Substitutions in a minibinder against a PaaI family thioesterase

The target is a PaaI family thioesterase from Bacillaceae. Its site combines an aromatic patch near the N terminus, an exposed stretch of strand, and the end of a helix with the loop that follows.

Target sequence: MVKTTSFDWDHYISELVKDADKTFWGFLGCEMIELSQKQVVISLDVKDHHLNLLHILHGGVHASMLDNAMGLVTMAARPQESTVTTNLNIHFMSQIKKQHITVYADIIHESKTMLTTQGRIEDEHGKVCTIGTGSFRVIK

Starting binder, 64 residues: MTDEEIRALAEEEVRILRKMLARGDSKEKVLRALSIRMLIAMSEGNMTDDYKEIMGEMYEEIRA

Predicted structure:
């Protein structure tokens, strides 16, 4: 029986991970937990370098994690196209200290040229600490 | 998904990727689309032997 492909999928996946590690995704320390057309789940192990001068999670990291998760769900929904963030609205409700956090994102609305997303950050106990919405424009 | 449904999904994904090539999208852009579809399939438990075979052949077609 002829093998249908000799393509090494394990190697291909490892190269994708290495490429992601070279970007802002890897700089933050993001991990992908779930990727589908309806929901993205990512995580971060919050460490000292993620904290602000008050020793709580930097507001920019909250925003970056939400943008990463929401952007990923638009890519999963529109893999043939590219999307760019056009707006983020974020509410910081509870402080986060060093711990493991989980970020959820899903699509609220989709048109030919725009996607609207929502997301949240939960602490390690499941408490919702941060919420956001995002607008993404489909580009060629 | 059933094996039959996963095969049909992979075949539809290949048709879409071929349309991207035909409209002049760069090989890099088409490979990115393939990679996103593959990662979704992994996350959803749909990386069957049939899916791998079909998408592997598409990968080789893109590289040619």
């Amino acid at each position: 029986m002829v093998k249908t492909t000799s393509f090494d999928w394990d190697h291909y996946i490892s190269e994708l991970v290495k490429d992601a590690d070279k970007t802002f995704w890897g700089f933050l320390g993001c991990e992908m937990i779930e990727l589908s057309q309806k929901q993205v789940v990512i995580s971060l192990d919050v460490k000292d370098h993620h904290l602000n001068l008050l020793h709580i999670l930097h507001g920019g990291v909250h925003a970056s994690m939400l943008d990463n998760a929401m952007g990923l769900v638009t890519m999963a929904a529109r893999p043939q196209e590219s999307t760019v963030t056009t707006n983020l609205n974020i509410h910081f409700m509870s402080q986060i200290k060093k711990q493991h956090i989980t970020v959820y994102a899903d699509i609220i609305h989709e048109s030919k040229t725009m996607l609207t997303t929502q997301g949240r950050i939960e602490d390690e106990h499941g408490k919702v600490c941060t919420i956001g919405t995002g607008s993404f424009r489909v580009i060629k | 998904m059933t094996d039959e449904e996963i095969r049909a999904l992979a075949e539809e994904e290949v048709r879409i990727l071929r349309k991207m090539l035909a409209r002049g999208d760069s090989k890099e852009k088409v490979l990115r689309a393939l990679s996103i579809r593959m990662l979704i399939a992994m996350s959803e438990g749909n990386m069957t032997d049939d899916y791998k075979e079909i998408m592997g052949e598409m990968y080789e077609e893109i590289r040619a």

All structures and binding effects here are computed rather than measured, and they may be mistaken.

Helix 2 of the binder runs across the site, setting Ile36 against target Met75 and Pro79, and Leu39, Ile40 and Ser43 around target Leu35. Helix 1 leans on target Gln80, while helix 3 covers target Phe7, Trp9 and Tyr12. Each mutant is made from the best design so far, which we call the parent.

The first mutant changes arginine 23 to histidine and serine 35 to phenylalanine. From what the model says, the pair likely diminishes binding severely. In the parent, binder Arg23 hydrogen bonds to the backbone of target Gln80, and binder Ser35 hydrogen bonds to target Tyr12 while resting on Leu16. The mutant cannot be placed reliably, so we have no new contacts to read. A phenyl ring would forfeit the serine's bond and might crowd the site, but either substitution could be responsible. Both are dropped.

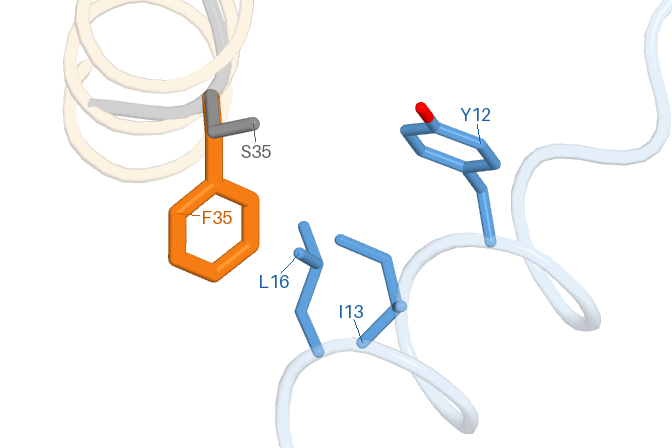
Serine 35 to phenylalanine near target Tyr12, Ile13 and Leu16, with the old side chain gray, the new one orange and the target's residues blue. Only one of the repeated predictions is pictured each time, with dashes for its possible hydrogen bonds; the text follows the consensus of the predictions, so the two can differ.

A mutant taking glutamate 53 to leucine and arginine 63 to lysine is compared with the parent, and its predicted binding is judged better. Neither of these helix 3 positions holds a steady contact beforehand. Afterwards binder Leu53 grazes target Thr5, binder Lys63 remains unengaged, and binder Met47 settles against target Trp9. That extra packing may help, though it does not tell us which substitution matters. Both are carried forward.

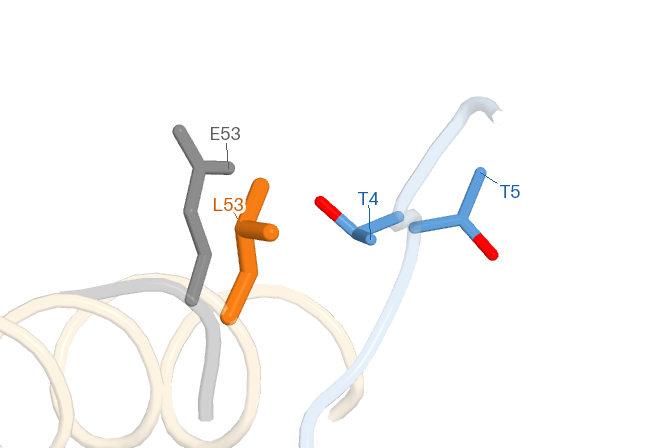
Glutamate 53 to leucine, with target Thr4 and Thr5.

Next, methionine 20 to leucine with lysine 29 to glutamate, versus the parent: the mutant is predicted to bind more weakly. Binder Lys29 only brushes target Gln80 and Lys140, whereas the glutamate forms a salt bridge with Lys140. On helix 1, Leu20 meets target Gln80 as the methionine does, but binder Ile16 loses its hold there. An exposed salt bridge often earns little because water competes for both charges, and here it may not repay looser packing by helix 1. The parent stays.

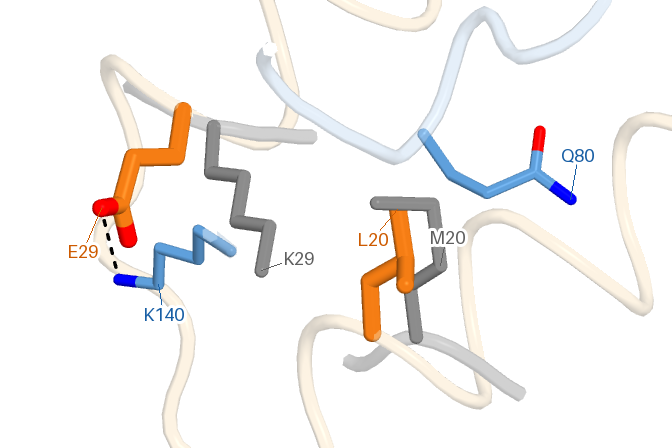
Lysine 29 to glutamate and methionine 20 to leucine, with target Gln80 and Lys140.

With glycine 56 changed to asparagine, the design is expected to prove an inferior binder. The glycine, on helix 3, lies just within reach of target Phe7 and Trp9. Asparagine packs against both and hydrogen bonds to Trp9, yet binder Met55 comes off that tryptophan and binder Met38 comes off target Tyr12 and Ile13. I suspect the added side chain makes its own contacts by displacing its neighbours. Glycine is retained.

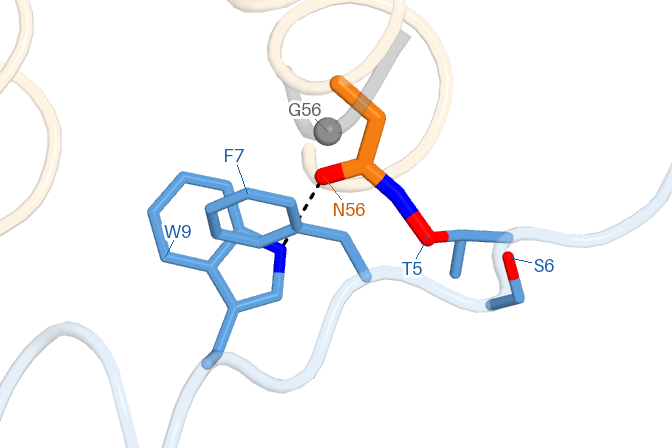
Glycine 56 to asparagine, with target Thr5, Ser6, Phe7 and Trp9.

With arginine 37 changed to tyrosine, modelled binding is stronger than for the parent. Both side chains reach from helix 2 to target Pro79, so the difference probably lies in the quality of that contact. An aromatic face stacks well on a proline ring and has less flexibility to give up than arginine. The gain comes even though binder Met38 loses contact with target Tyr12 and Ile13, and Tyr37 joins the parent.

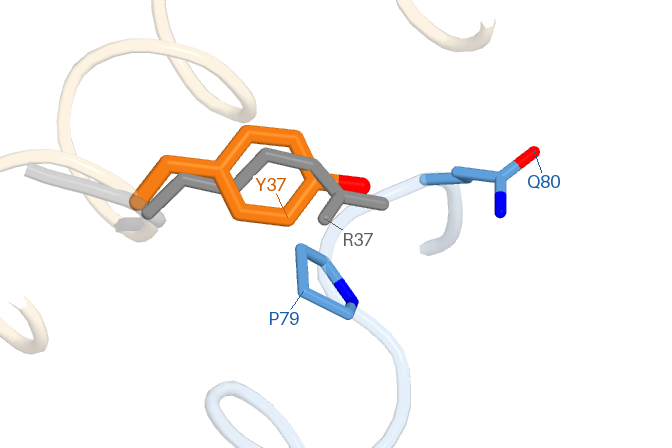
Arginine 37 to tyrosine, with target Pro79 and Gln80.

Glycine 56 to isoleucine against the parent: the predicted advantage goes to the parent. Where glycine merely skims target Phe7 and Trp9, isoleucine presses on both and on Thr4. Meanwhile target Trp9 loses its packing with binder Leu34 and its hydrogen bond to the backbone of binder Lys52. A polar and a nonpolar replacement have now each disturbed the same tryptophan's contacts, which suggests that the difficulty is size.

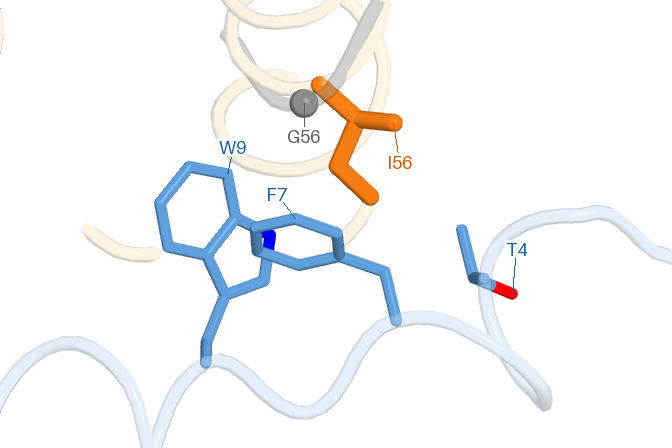
Glycine 56 to isoleucine, with target Thr4, Phe7 and Trp9.

Changing tyrosine 59 to lysine and glutamate 60 to methionine likely weakens binding a great deal, according to the model. In the parent, binder Tyr59 lies against target Phe7 and Tyr12, and binder Glu60 just reaches Phe7. No dependable arrangement emerges for the mutant complex. Putting a charge into that aromatic patch is a plausible cause, although the methionine's part cannot be separated out. Neither substitution is kept.

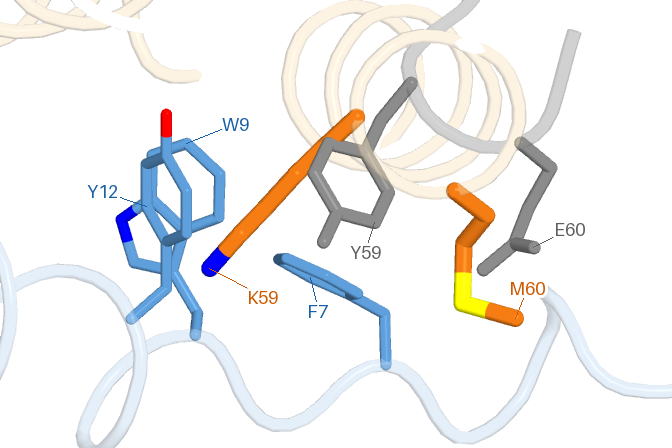
Tyrosine 59 to lysine and glutamate 60 to methionine, with target Phe7, Trp9 and Tyr12.

The leucine 39 to alanine mutant is set against the parent, and its computed binding is worse. Binder Leu39, on helix 2, packs against target Leu35, which the alanine's methyl group scarcely reaches. No other contact changes, so the simplest reading is that shortening the side chain leaves a hydrophobic gap. The leucine stays.

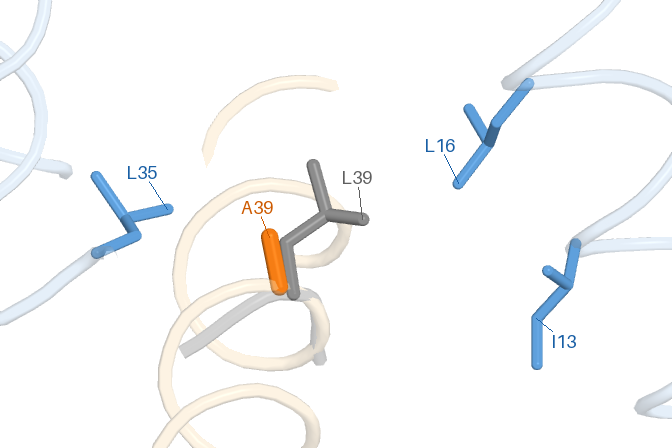
Leucine 39 to alanine, with target Ile13, Leu16 and Leu35.

Now methionine 55 to phenylalanine versus the parent: the two are predicted to bind about equally. Either side chain on helix 3 rests on target Trp9, and in the mutant binder Met38 regains target Tyr12 and Ile13 with no evident benefit. The tryptophan seems as well served by a flexible thioether as by a ring, and the parent keeps its methionine.

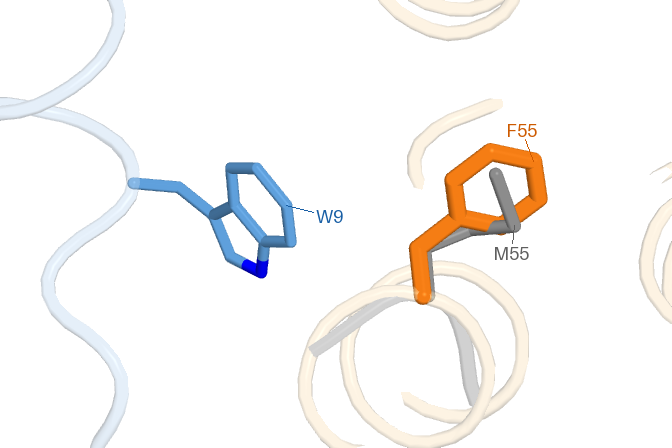
Methionine 55 to phenylalanine, with target Trp9.

With methionine 47 to leucine and tyrosine 59 to phenylalanine installed, the mutant is expected to be an equivalent binder. In the binder's loop, Leu47 gives up the methionine's faint contact with target Trp9, while on helix 3, Phe59 keeps the tyrosine's packing on target Phe7 and Tyr12. Elsewhere binder Met38 picks up target Tyr12 and Ile13, binder Glu44 meets target Ser36, and binder Met42 leaves target Ile13. The hydroxyl at position 59 appears dispensable, at least in this pairing. The parent is unchanged.

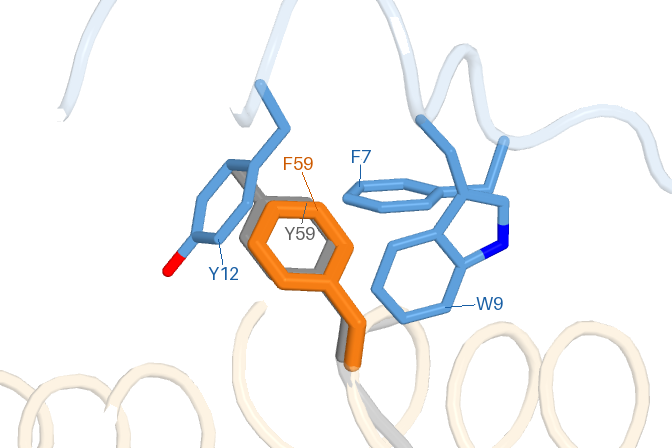
Tyrosine 59 to phenylalanine, with target Phe7, Trp9 and Tyr12.

With leucine 53 changed to aspartate, predicted binding is about the same as for the parent. Binder Leu53 has no steady target contact in this background, and aspartate only grazes target Lys3 and Thr5. Tolerance of such different chemistry suggests a peripheral position, and cautions against crediting the earlier gain to leucine's hydrophobicity. Leu53 remains.

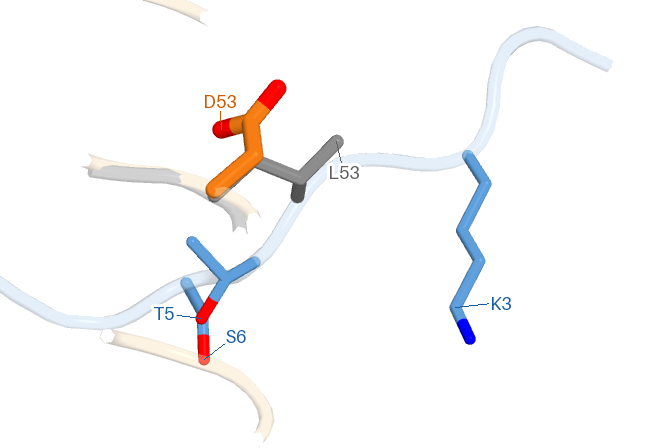
Leucine 53 to aspartate, with target Lys3, Thr5 and Ser6.

Isoleucine 36 to glutamate against the parent: a large computed advantage to the parent. Binder Ile36 fits against target Met75 and Pro79. Glutamate keeps the proline contact but loses the methionine, and a new contact between binder Glu44 and target Ser36 does not compensate. A carboxylate here probably has to shed water against a nonpolar surface that offers little in return, and the substitution is discarded.

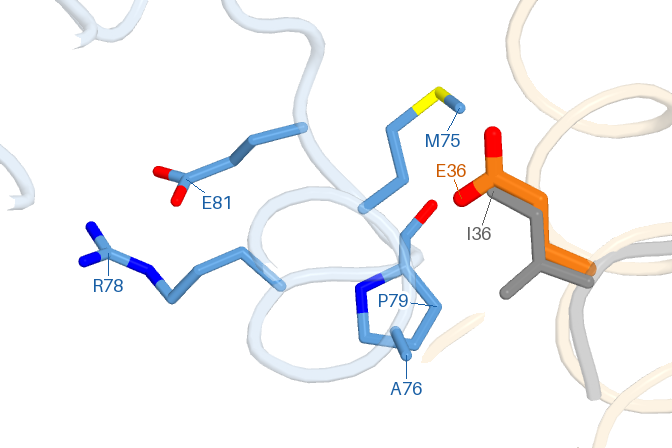
Isoleucine 36 to glutamate, with target Met75, Ala76, Arg78, Pro79 and Glu81.

By the model's account, serine 35 to threonine together with methionine 47 to arginine likely leaves binding much as it is. Binder Thr35 preserves the serine's hydrogen bond to target Tyr12 and its contact with Leu16, and also packs against that tyrosine. Binder Arg47 lies on target Trp9, which the methionine only brushes. These added contacts do not explain the level result, and the pair is not adopted.

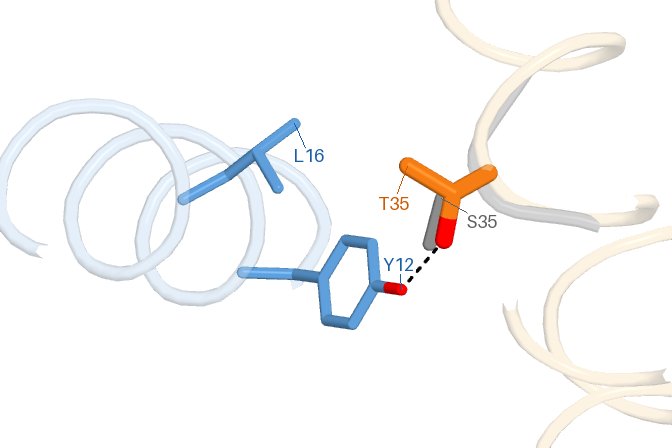
Serine 35 to threonine, with target Tyr12 and Leu16.

Serine 35 to threonine alone is then weighed against the same parent, and its predicted binding is judged better. The bond to target Tyr12 and the packing on Leu16 persist, while binder Met38 gains target Tyr12 and Ile13 and binder Met42 eases off Ile13. Threonine keeps the hydroxyl and adds a methyl group, which may make for a snugger fit. The comparison also implies that Arg47 cancels this benefit in the double mutant. Thr35 is carried forward.

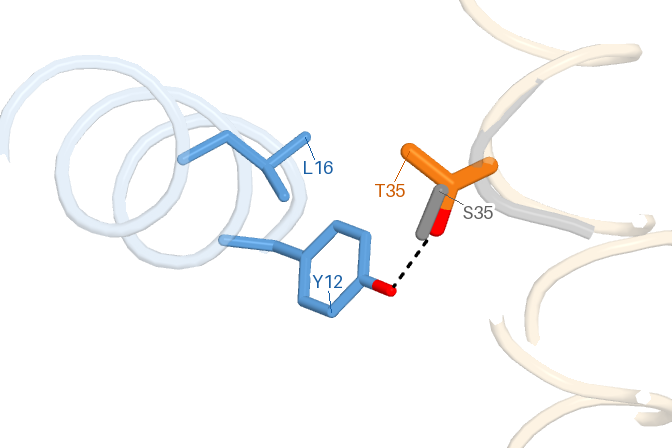
Serine 35 to threonine, shown beside target Tyr12 and Leu16.

Then methionine 42 to leucine with tyrosine 59 to valine, versus the parent: the mutant is predicted to bind more tightly. Binder position 42, on helix 2, makes only glancing contact with target Ile13 either way. Binder Val59 keeps target Phe7 but trades Tyr12 for Trp9, and binder Leu34 comes away from Trp9. A compact hydrophobic side chain may let helix 3 seat better among the rings, though the credit belongs to the pair. Both enter the parent.

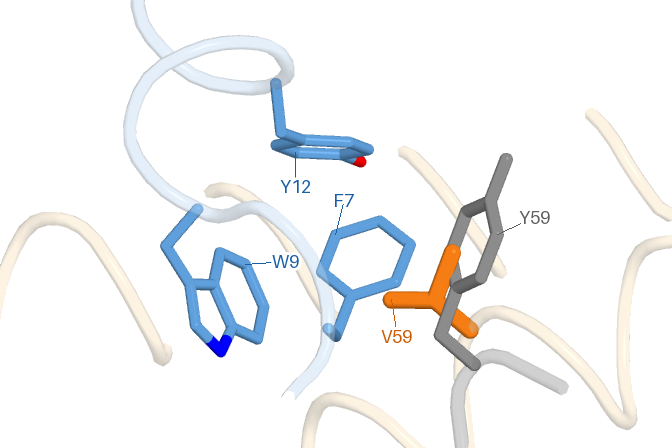
Tyrosine 59 to valine, with target Phe7, Trp9 and Tyr12.

With arginine 23 changed to leucine, the design is expected to bind about as well as the parent. By this stage binder Arg23 has only a marginal contact with target Gln80, and leucine has no steady one, so there is apparently little to lose. The arginine stays.

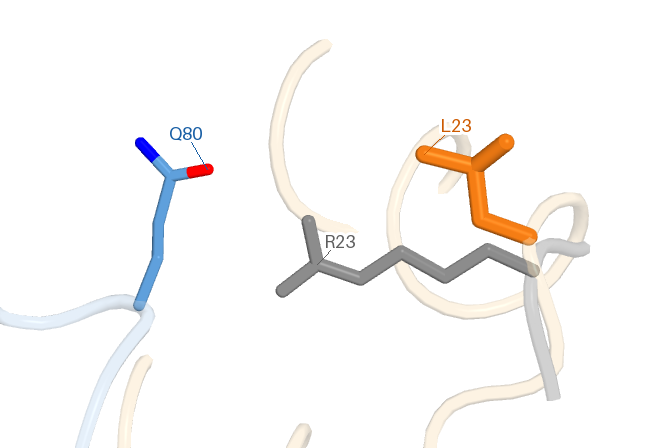
Arginine 23 to leucine, with target Gln80.

The best design overall carries serine 35 to threonine, arginine 37 to tyrosine, methionine 42 to leucine, glutamate 53 to leucine, tyrosine 59 to valine and arginine 63 to lysine. It is predicted to bind far better than the starting design, and its interface is modelled with confidence.

Final sequence: MTDEEIRALAEEEVRILRKMLARGDSKEKVLRALTIYMLIALSEGNMTDDYKLIMGEMVEEIKA

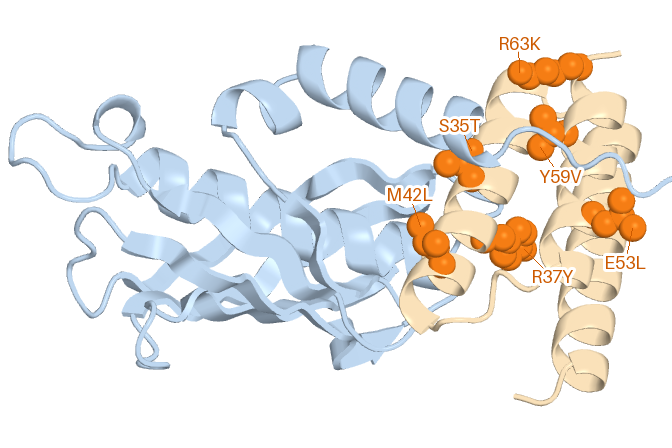
The whole final complex, with the target pale blue, the binder pale orange and the side chains that differ from the start as orange spheres.

The predictions favor a largely hydrophobic helix 2 as the centre of the interface: Ile36 on target Met75 and Pro79, a tyrosine at 37 on the same proline, and a full-sized leucine at 39 on target Leu35. Position 35 does best with threonine, small and able to hydrogen bond to target Tyr12. Binder Met38, Ile40 and Ser43 extend this surface and binder Arg32 bonds to target Ser82, though none of these four is tested by substitution. From helix 1, Ile16 and Met20 hold target Gln80.

At the aromatic patch, the predictions favor enclosing target Trp9 with binder Met38, Met47, Lys52 and a methionine or phenylalanine at 55, with glycine at 56 apparently leaving it room. Binder position 59 suits an uncharged side chain that can pack on target Phe7, and it need not be aromatic. The changes to avoid are a carboxylate at 36, truncation at 39 and added bulk at 56, and, on the weaker evidence of paired substitutions, a large ring at 35, lysine at 59, and Leu20 together with Glu29.